The target was a CxxH/CxxC protein from Halomonas, or possibly one domain of it, with the sequence: MRPITLDLDPQGRRILSCACGTIEIARANDWQEFTIEALDHDLARVTCDRCDRQARLGLDVEPSPSPQPTW

The binder was a nanobody (VHH) of 123 residues, and the series of variants began from this design: QVQLVESGGALVQPGGSLRLSCAASGFIFNIRVMRWYRQAPGKEREWVAGINLVRDTTNYEDSVKGRFTISRDDARNTVYLQMNSLKPEDTAVYYCAAAVRIRGRPGLYTTYWGQGTQVTVSS

Predicted structure:
Amino acid sequence: MRPITLDLDPQGRRILSCACGTIEIARANDWQEFTIEALDHDLARVTCDRCDRQARLGLDVEPSPSPQPTW
Amino acid sequence: QVQLVESGGALVQPGGSLRLSCAASGFIFNIRVMRWYRQAPGKEREWVAGINLVRDTTNYEDSVKGRFTISRDDARNTVYLQMNSLKPEDTAVYYCAAAVRIRGRPGLYTTYWGQGTQVTVSS
Repeated sequence: MRPITLDLDPQGRRILSCACGTIEIARANDWQEFTIEALDHDLARVTCDRCDRQARLGLDVEPSPSPQPTW
Repeated sequence: QVQLVESGGALVQPGGSLRLSCAASGFIFNIRVMRWYRQAPGKEREWVAGINLVRDTTNYEDSVKGRFTISRDDARNTVYLQMNSLKPEDTAVYYCAAAVRIRGRPGLYTTYWGQGTQVTVSS
């Protein structure tokens, strides 16, 4: 069982949930309750800021360079 | 870059108090969270406390709640760990860490570490 999990809501927004009960829906690819450190292209170390539990999760850690995804 | 320097570690008797300091310098405006960790000989490093400098919230590991208090002094760019009611099991090297936002990579952080300061609680 992983201490931190990633899910999607019906609108495709990312949800991080920690075993300590902390839950956050991402706003503009920014997290207030979790620290995201890049390990590789789509792999990140996610730390819960409330309890310091950590997990390696598949997250897109490359920022979008433009608001137009077809460029 | 961010540099962190811990200070305040000492030898104290059980029941005593000690205040650790973590002075930050460099590009400190990108620090979102400051954390204290400790590592006793032969043990894994463990988290002790954290302060979110943006939301002004604090969190503690269960064994130190009520005894330890993390605080900040923005004028000195320093975070403190006030340790009261010290026990022999609090003996460790205490490390400060800062989660710093990476420029040009929204929502991503890297961690900078201090050198550590030794706390010894013994009769």

Residues were numbered sequentially along each chain, not by an antibody scheme. The site on the target combined strand residues (Phe34 to Glu37, Thr47 and Asp52) with loop residues (Asn29 to Glu33, Asp49 to Cys51, Val61 and Glu62), and it was rich in acidic side chains. Every structure and outcome described here was computed by prediction, and none was measured.

The first trial, R35K in CDR1, was expected to help. The binder's Arg35 had formed salt bridges with target Asp49 and Asp52 and a hydrogen bond to Thr35, whereas lysine kept only the bridge to Asp52. The contacts alone did not explain the gain, although a slimmer cation may have fitted this acidic patch more easily. The mutation was carried forward.

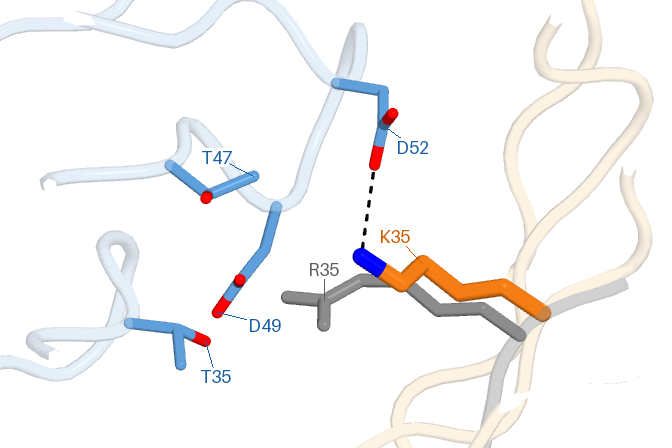
R35K, with the old side chain in gray, the new one in orange and target Thr35, Thr47, Asp49 and Asp52 in blue. The close-ups each come from a single predicted structure, whose polar contacts are dashed; the text follows the consensus of the predictions, so the two can differ.

At the same position, K35Y was expected to hurt badly. Lysine had paired with target Asp52, but with tyrosine the nanobody could not be placed confidently on the target. A bulky, neutral ring was presumably a poor substitute for a positive charge among carboxylates, and Lys35 stayed.

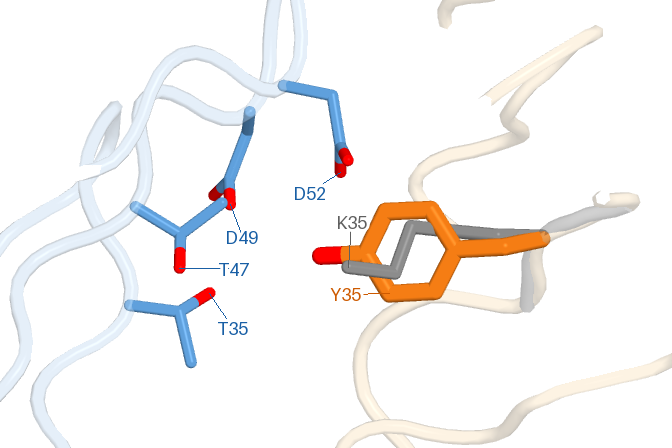
K35Y, laid onto the earlier design's pose, beside target Thr35, Thr47, Asp49 and Asp52.

Two CDR2 mutations, R55Y and N59I, came together, and the pair was expected to hurt severely. The binder's Arg55 had hydrogen-bonded to target Gln32 and formed a salt bridge with Glu33, while Asn59 rested against target Arg50. No reliable complex was predicted. Any relief from separating the like charges of binder Arg55 and target Arg50 was apparently outweighed, though neither mutation could be blamed individually.

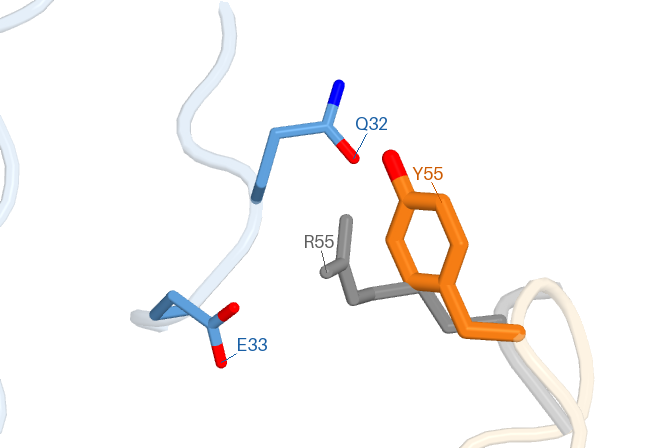
R55Y, superimposed on the earlier design's pose, with target Gln32 and Glu33.

In CDR3, Y109I was expected to hurt greatly. Tyrosine had hydrogen-bonded to target Asp30 and lain against Thr35, while its backbone paired with that of target Ile36. The variant had no dependable binding mode. Isoleucine, nonpolar and branched close to the main chain, may have fitted poorly beside that pairing, and it was not kept.

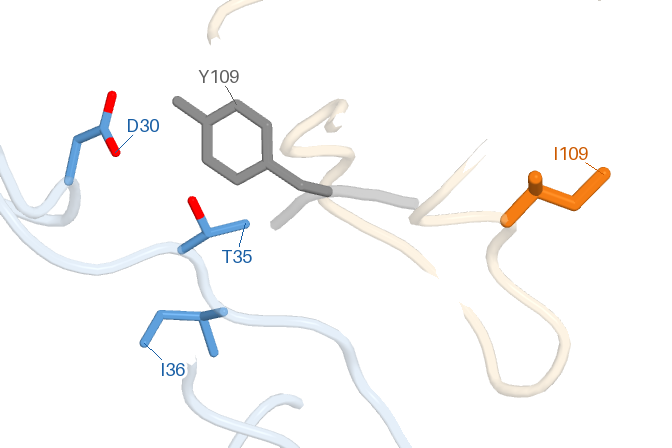
Y109I, laid onto the earlier design's pose, near target Asp30, Thr35 and Ile36.

The next trial combined N59S in CDR2 with I102R in CDR3 and was expected to hurt markedly. The binder's Asn59 had touched target Arg50, whereas Ile102 had no consistent partner. The prediction no longer settled on a complex, leaving open whether the shorter serine, the added charge in CDR3 or both were responsible. Both were dropped.

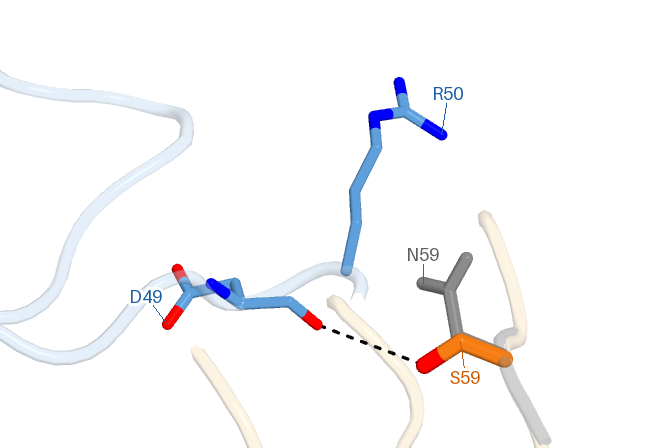
N59S beside target Asp49 and Arg50.

Near the base of CDR3, A99Q was expected to hurt by a wide margin. Alanine had only grazed target Thr35, and with glutamine the binder's placement became uncertain. So light a contact need not mean spare room: there was probably too little space for a longer side chain. Ala99 was retained.

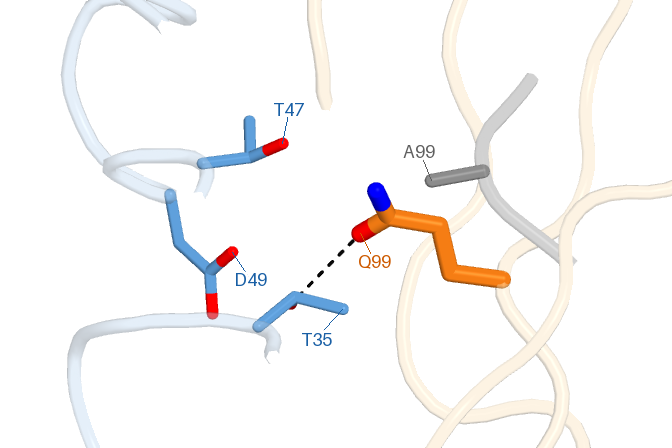
A99Q with target Thr35, Thr47 and Asp49.

Returning to binder position 109, the Y109D mutation was expected to help. Aspartate gave up tyrosine's hydrogen bond to target Asp30, but preserved the packing against Thr35 and the backbone pairing with Ile36, and added a hydrogen bond to the Ile36 backbone. Elsewhere, binder Val33 met target Asp49, binder Asn52 bonded to the backbone of target Gln32, and binder Arg101 replaced Arg32 in bonding to the backbone of target Trp31. A short polar residue may thus have let the loops settle more favorably. This variant became the best design so far.

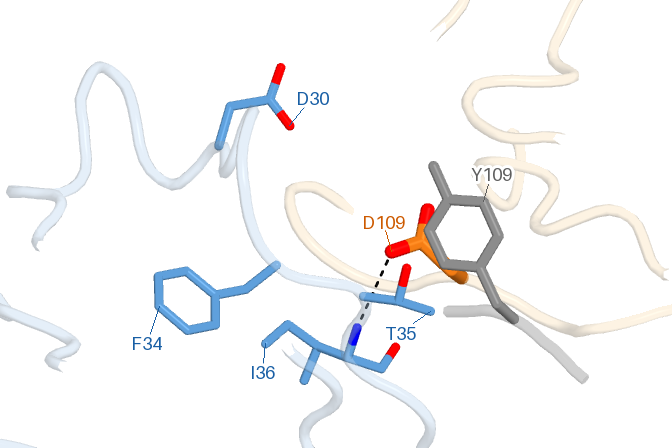
Y109D alongside target Asp30, Phe34, Thr35 and Ile36.

R105H, also in CDR3, was expected to make little difference. Arginine had leaned on target Glu62 and bonded to its backbone; histidine instead lay against Pro63 and Ser64 and bonded to the Ser64 backbone. One set of contacts seemingly compensated for the other, and Arg105 remained.

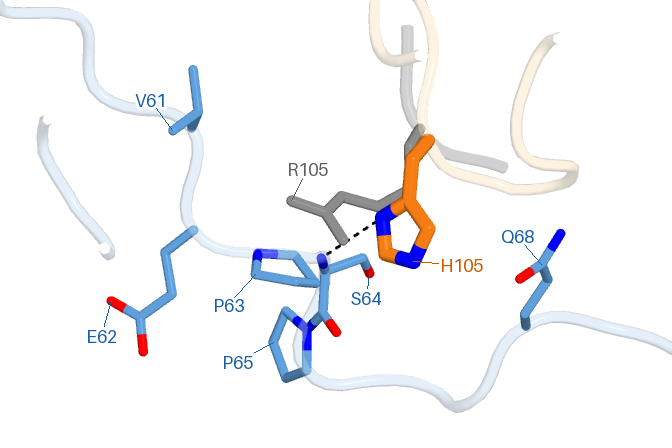
R105H with target Val61 to Pro65 and Gln68.

The CDR2 mutation R55K was expected neither to help nor to hurt. Lysine maintained the salt bridge with target Glu33, while its packing shifted from Gln32 to Glu33. Either cation appeared able to serve this acidic loop residue, so the best design so far was unchanged.

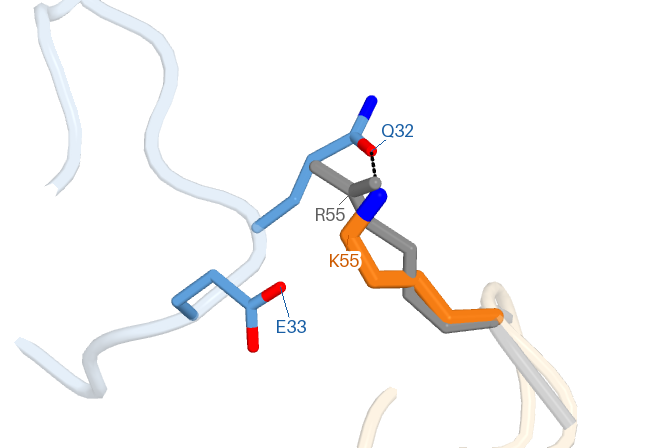
R55K next to target Gln32 and Glu33.

No appreciable effect was expected from F27T in CDR1. Neither phenylalanine nor threonine made a persistent contact with the target, which probably explained the tolerance of so large a change in size. Binder Arg105 ceased to pack against target Glu62 at no evident cost. The mutation was not adopted.

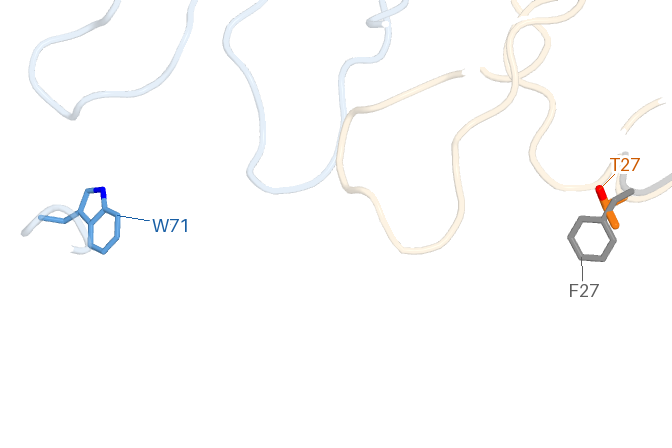
F27T shown with target Trp71.

Made together, R32K in CDR1 and D109N in CDR3 were expected to help. The binder's Arg32 had formed a salt bridge with target Asp49 and hydrogen bonds to Thr35 and the Gln32 backbone; lysine bonded instead to the backbones of target Trp31 and Phe34. Asn109 reproduced the contacts of aspartate. Binder Val54 also came against target Gln32, while binder Arg101 lost its bond to Trp31 and Arg105 its packing on Glu62. Lysine's ammonium group suits backbone carbonyls, and a neutral amide may be more comfortable than a carboxylate on an acidic surface, but the two contributions were not separated. Both mutations were carried forward.

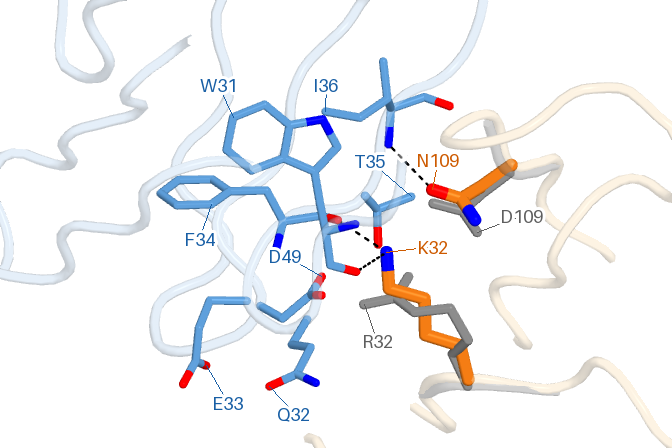
R32K and D109N with target Trp31 to Ile36 and Asp49.

K32N in CDR1, paired with N59W in CDR2, was expected to hurt substantially. Asparagine at binder position 32 lost the hydrogen bonds to the target backbone at Trp31 and Phe34, perhaps for lack of reach. Tryptophan touched target Asp49 as well as Arg50, yet binder Val33 parted from Asp49, and binder Asn52 and Val54 from target Gln32. Either mutation might have loosened this region, and neither was kept.

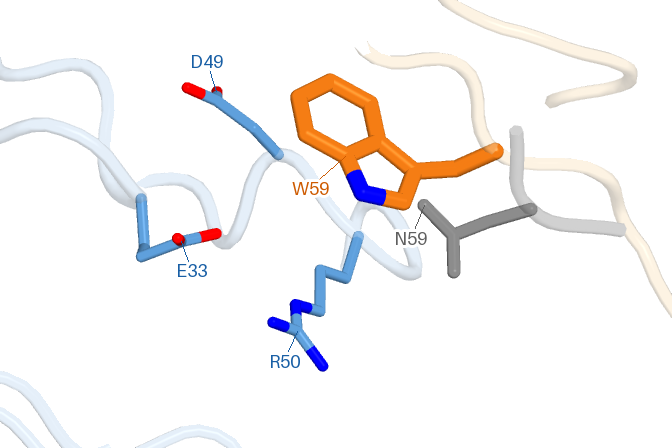
N59W among target Glu33, Asp49 and Arg50.

A trial of K35A in CDR1 with T111S in CDR3 was expected to hurt heavily. Alanine could not supply lysine's salt bridge to target Asp52. Threonine had hydrogen-bonded to target Glu37 through both backbone and side chain, which serine could in principle still do. The lost charge was therefore the likelier cause, but the mutations were not isolated and gave no trustworthy structure. Both were set aside.

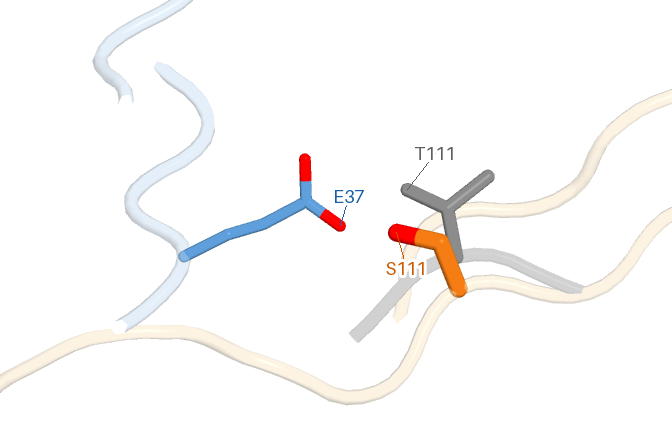
T111S, laid onto the earlier design's pose, beside target Glu37.

With N52M in CDR2, predicted binding was essentially unchanged. Asparagine's hydrogen bond to the backbone of target Gln32 gave way to methionine packing against Glu33, Asp49 and Arg50. Binder Lys32 gained a salt bridge to target Asp49, while binder Val54 and Arg55 no longer rested on Gln32. The exchange appeared roughly even, and Asn52 stayed.

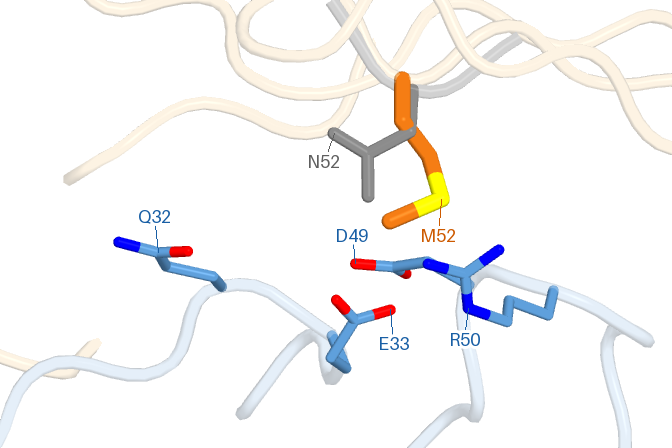
N52M with target Gln32, Glu33, Asp49 and Arg50.

The CDR3 mutation A99R was expected to hurt sharply. In the best design so far, alanine sat against target Thr35, and arginine yielded no convincing arrangement of the two proteins. A positive charge might have seemed suited to nearby target Asp49 and Asp52, but, as with glutamine, size probably mattered more. Alanine was kept.

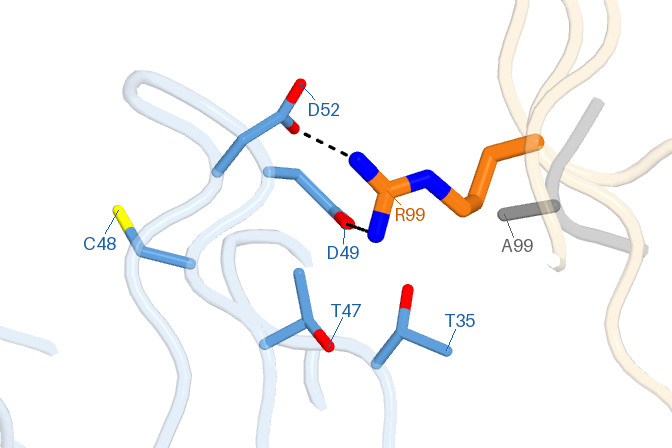
A99R near target Thr35, Thr47, Cys48, Asp49 and Asp52.

Removing a CDR3 side chain through N109G was expected to hurt a great deal. Glycine still paired with the backbone of target Ile36, but the additional hydrogen bond was gone, and neither it nor binder Ala99 packed against target Thr35. New contacts from binder Lys32 to target Gln32 and Asp49 did not compensate. Backbone pairing alone thus seemed insufficient, and glycine may also have made the loop too flexible. Asn109 was retained.

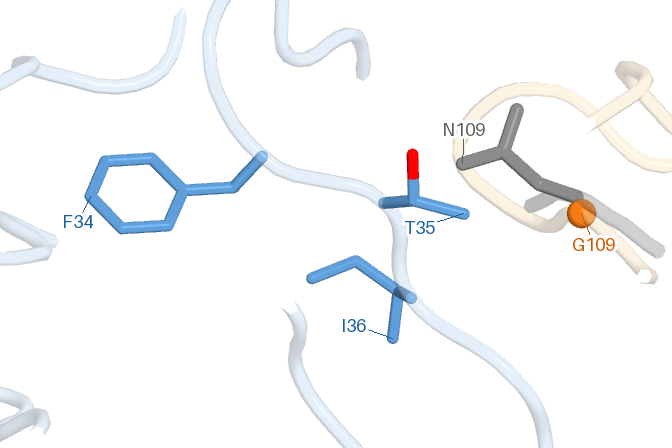
N109G beside target Phe34, Thr35 and Ile36.

The expected effect of N52T in CDR2 was neutral. Threonine lost asparagine's bond to the backbone of target Gln32 and found no lasting partner. Binder Val54 and Arg55 shed packing on the same target loop, while binder Lys32 gained a salt bridge with target Asp49. As with methionine, the original hydrogen bond appeared dispensable, but the mutation was not taken up.

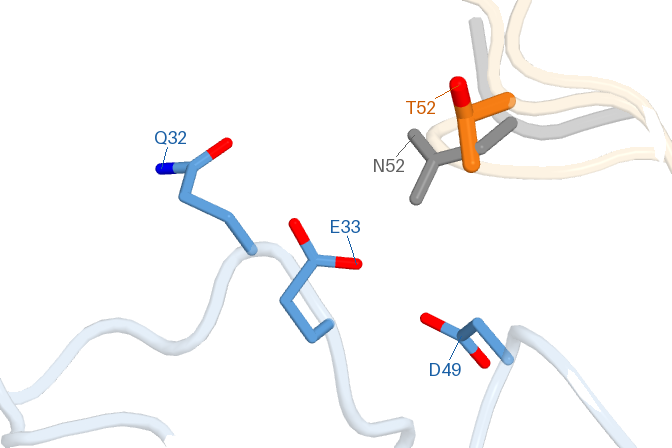
N52T with target Gln32, Glu33 and Asp49.

Combining K35H in CDR1 with N59D in CDR2 was expected to hurt severely. Binder Lys35 had bridged to target Asp52 and binder Asn59 had lain against target Arg50, but the variant could not be positioned with confidence. Histidine is shorter than lysine and mostly uncharged, while aspartate, though complementary to Arg50, would bring negative charge near target Asp49. Either could have contributed, and both were discarded.

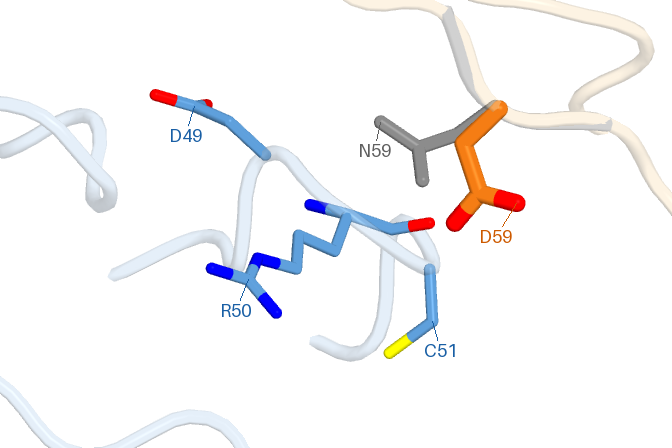
N59D, superimposed on the earlier design's pose, with target Asp49, Arg50 and Cys51.

The best design overall differed from the start by R32K, R35K and Y109N. It was expected to bind far better than the starting design, and its interface was predicted with confidence. Its sequence was: QVQLVESGGALVQPGGSLRLSCAASGFIFNIKVMKWYRQAPGKEREWVAGINLVRDTTNYEDSVKGRFTISRDDARNTVYLQMNSLKPEDTAVYYCAAAVRIRGRPGLNTTYWGQGTQVTVSS

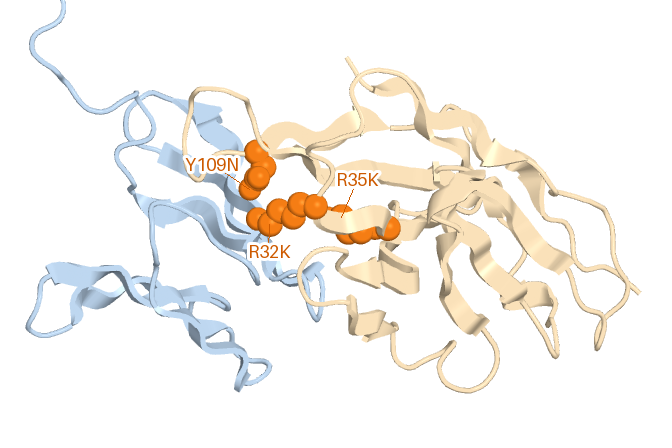
The whole final complex, with the target in pale blue, the binder in pale orange and the side chains that differ from the start as orange spheres.

Taken together, the predictions favored a binder that met this target's carboxylates with positive charge and its exposed backbone with hydrogen bonds. At binder position 35, facing target Asp52, they preferred lysine to arginine, with framework Tyr37 and Trp47 packing around the same aspartate. At position 109 they favored a short polar side chain that rested on target Thr35 and bonded to the Ile36 backbone. The best combination joined Asn109 with Lys32, which reached the target backbone at Trp31 and Phe34. Binder Leu108 against target Ile36 and Val61, and binder Thr111 against target Glu37, extended the modelled interface, although neither was tested alone. Position 55 accepted either arginine or lysine opposite target Glu33, and positions 27, 52 and 105 tolerated the substitutions tried.

The predictions disfavored long side chains in place of binder Ala99, isoleucine or glycine at position 109, and every variant without lysine or arginine at position 35. They also favored leaving binder Asn59 against target Arg50, although less certainly, because each replacement there was accompanied by a second mutation.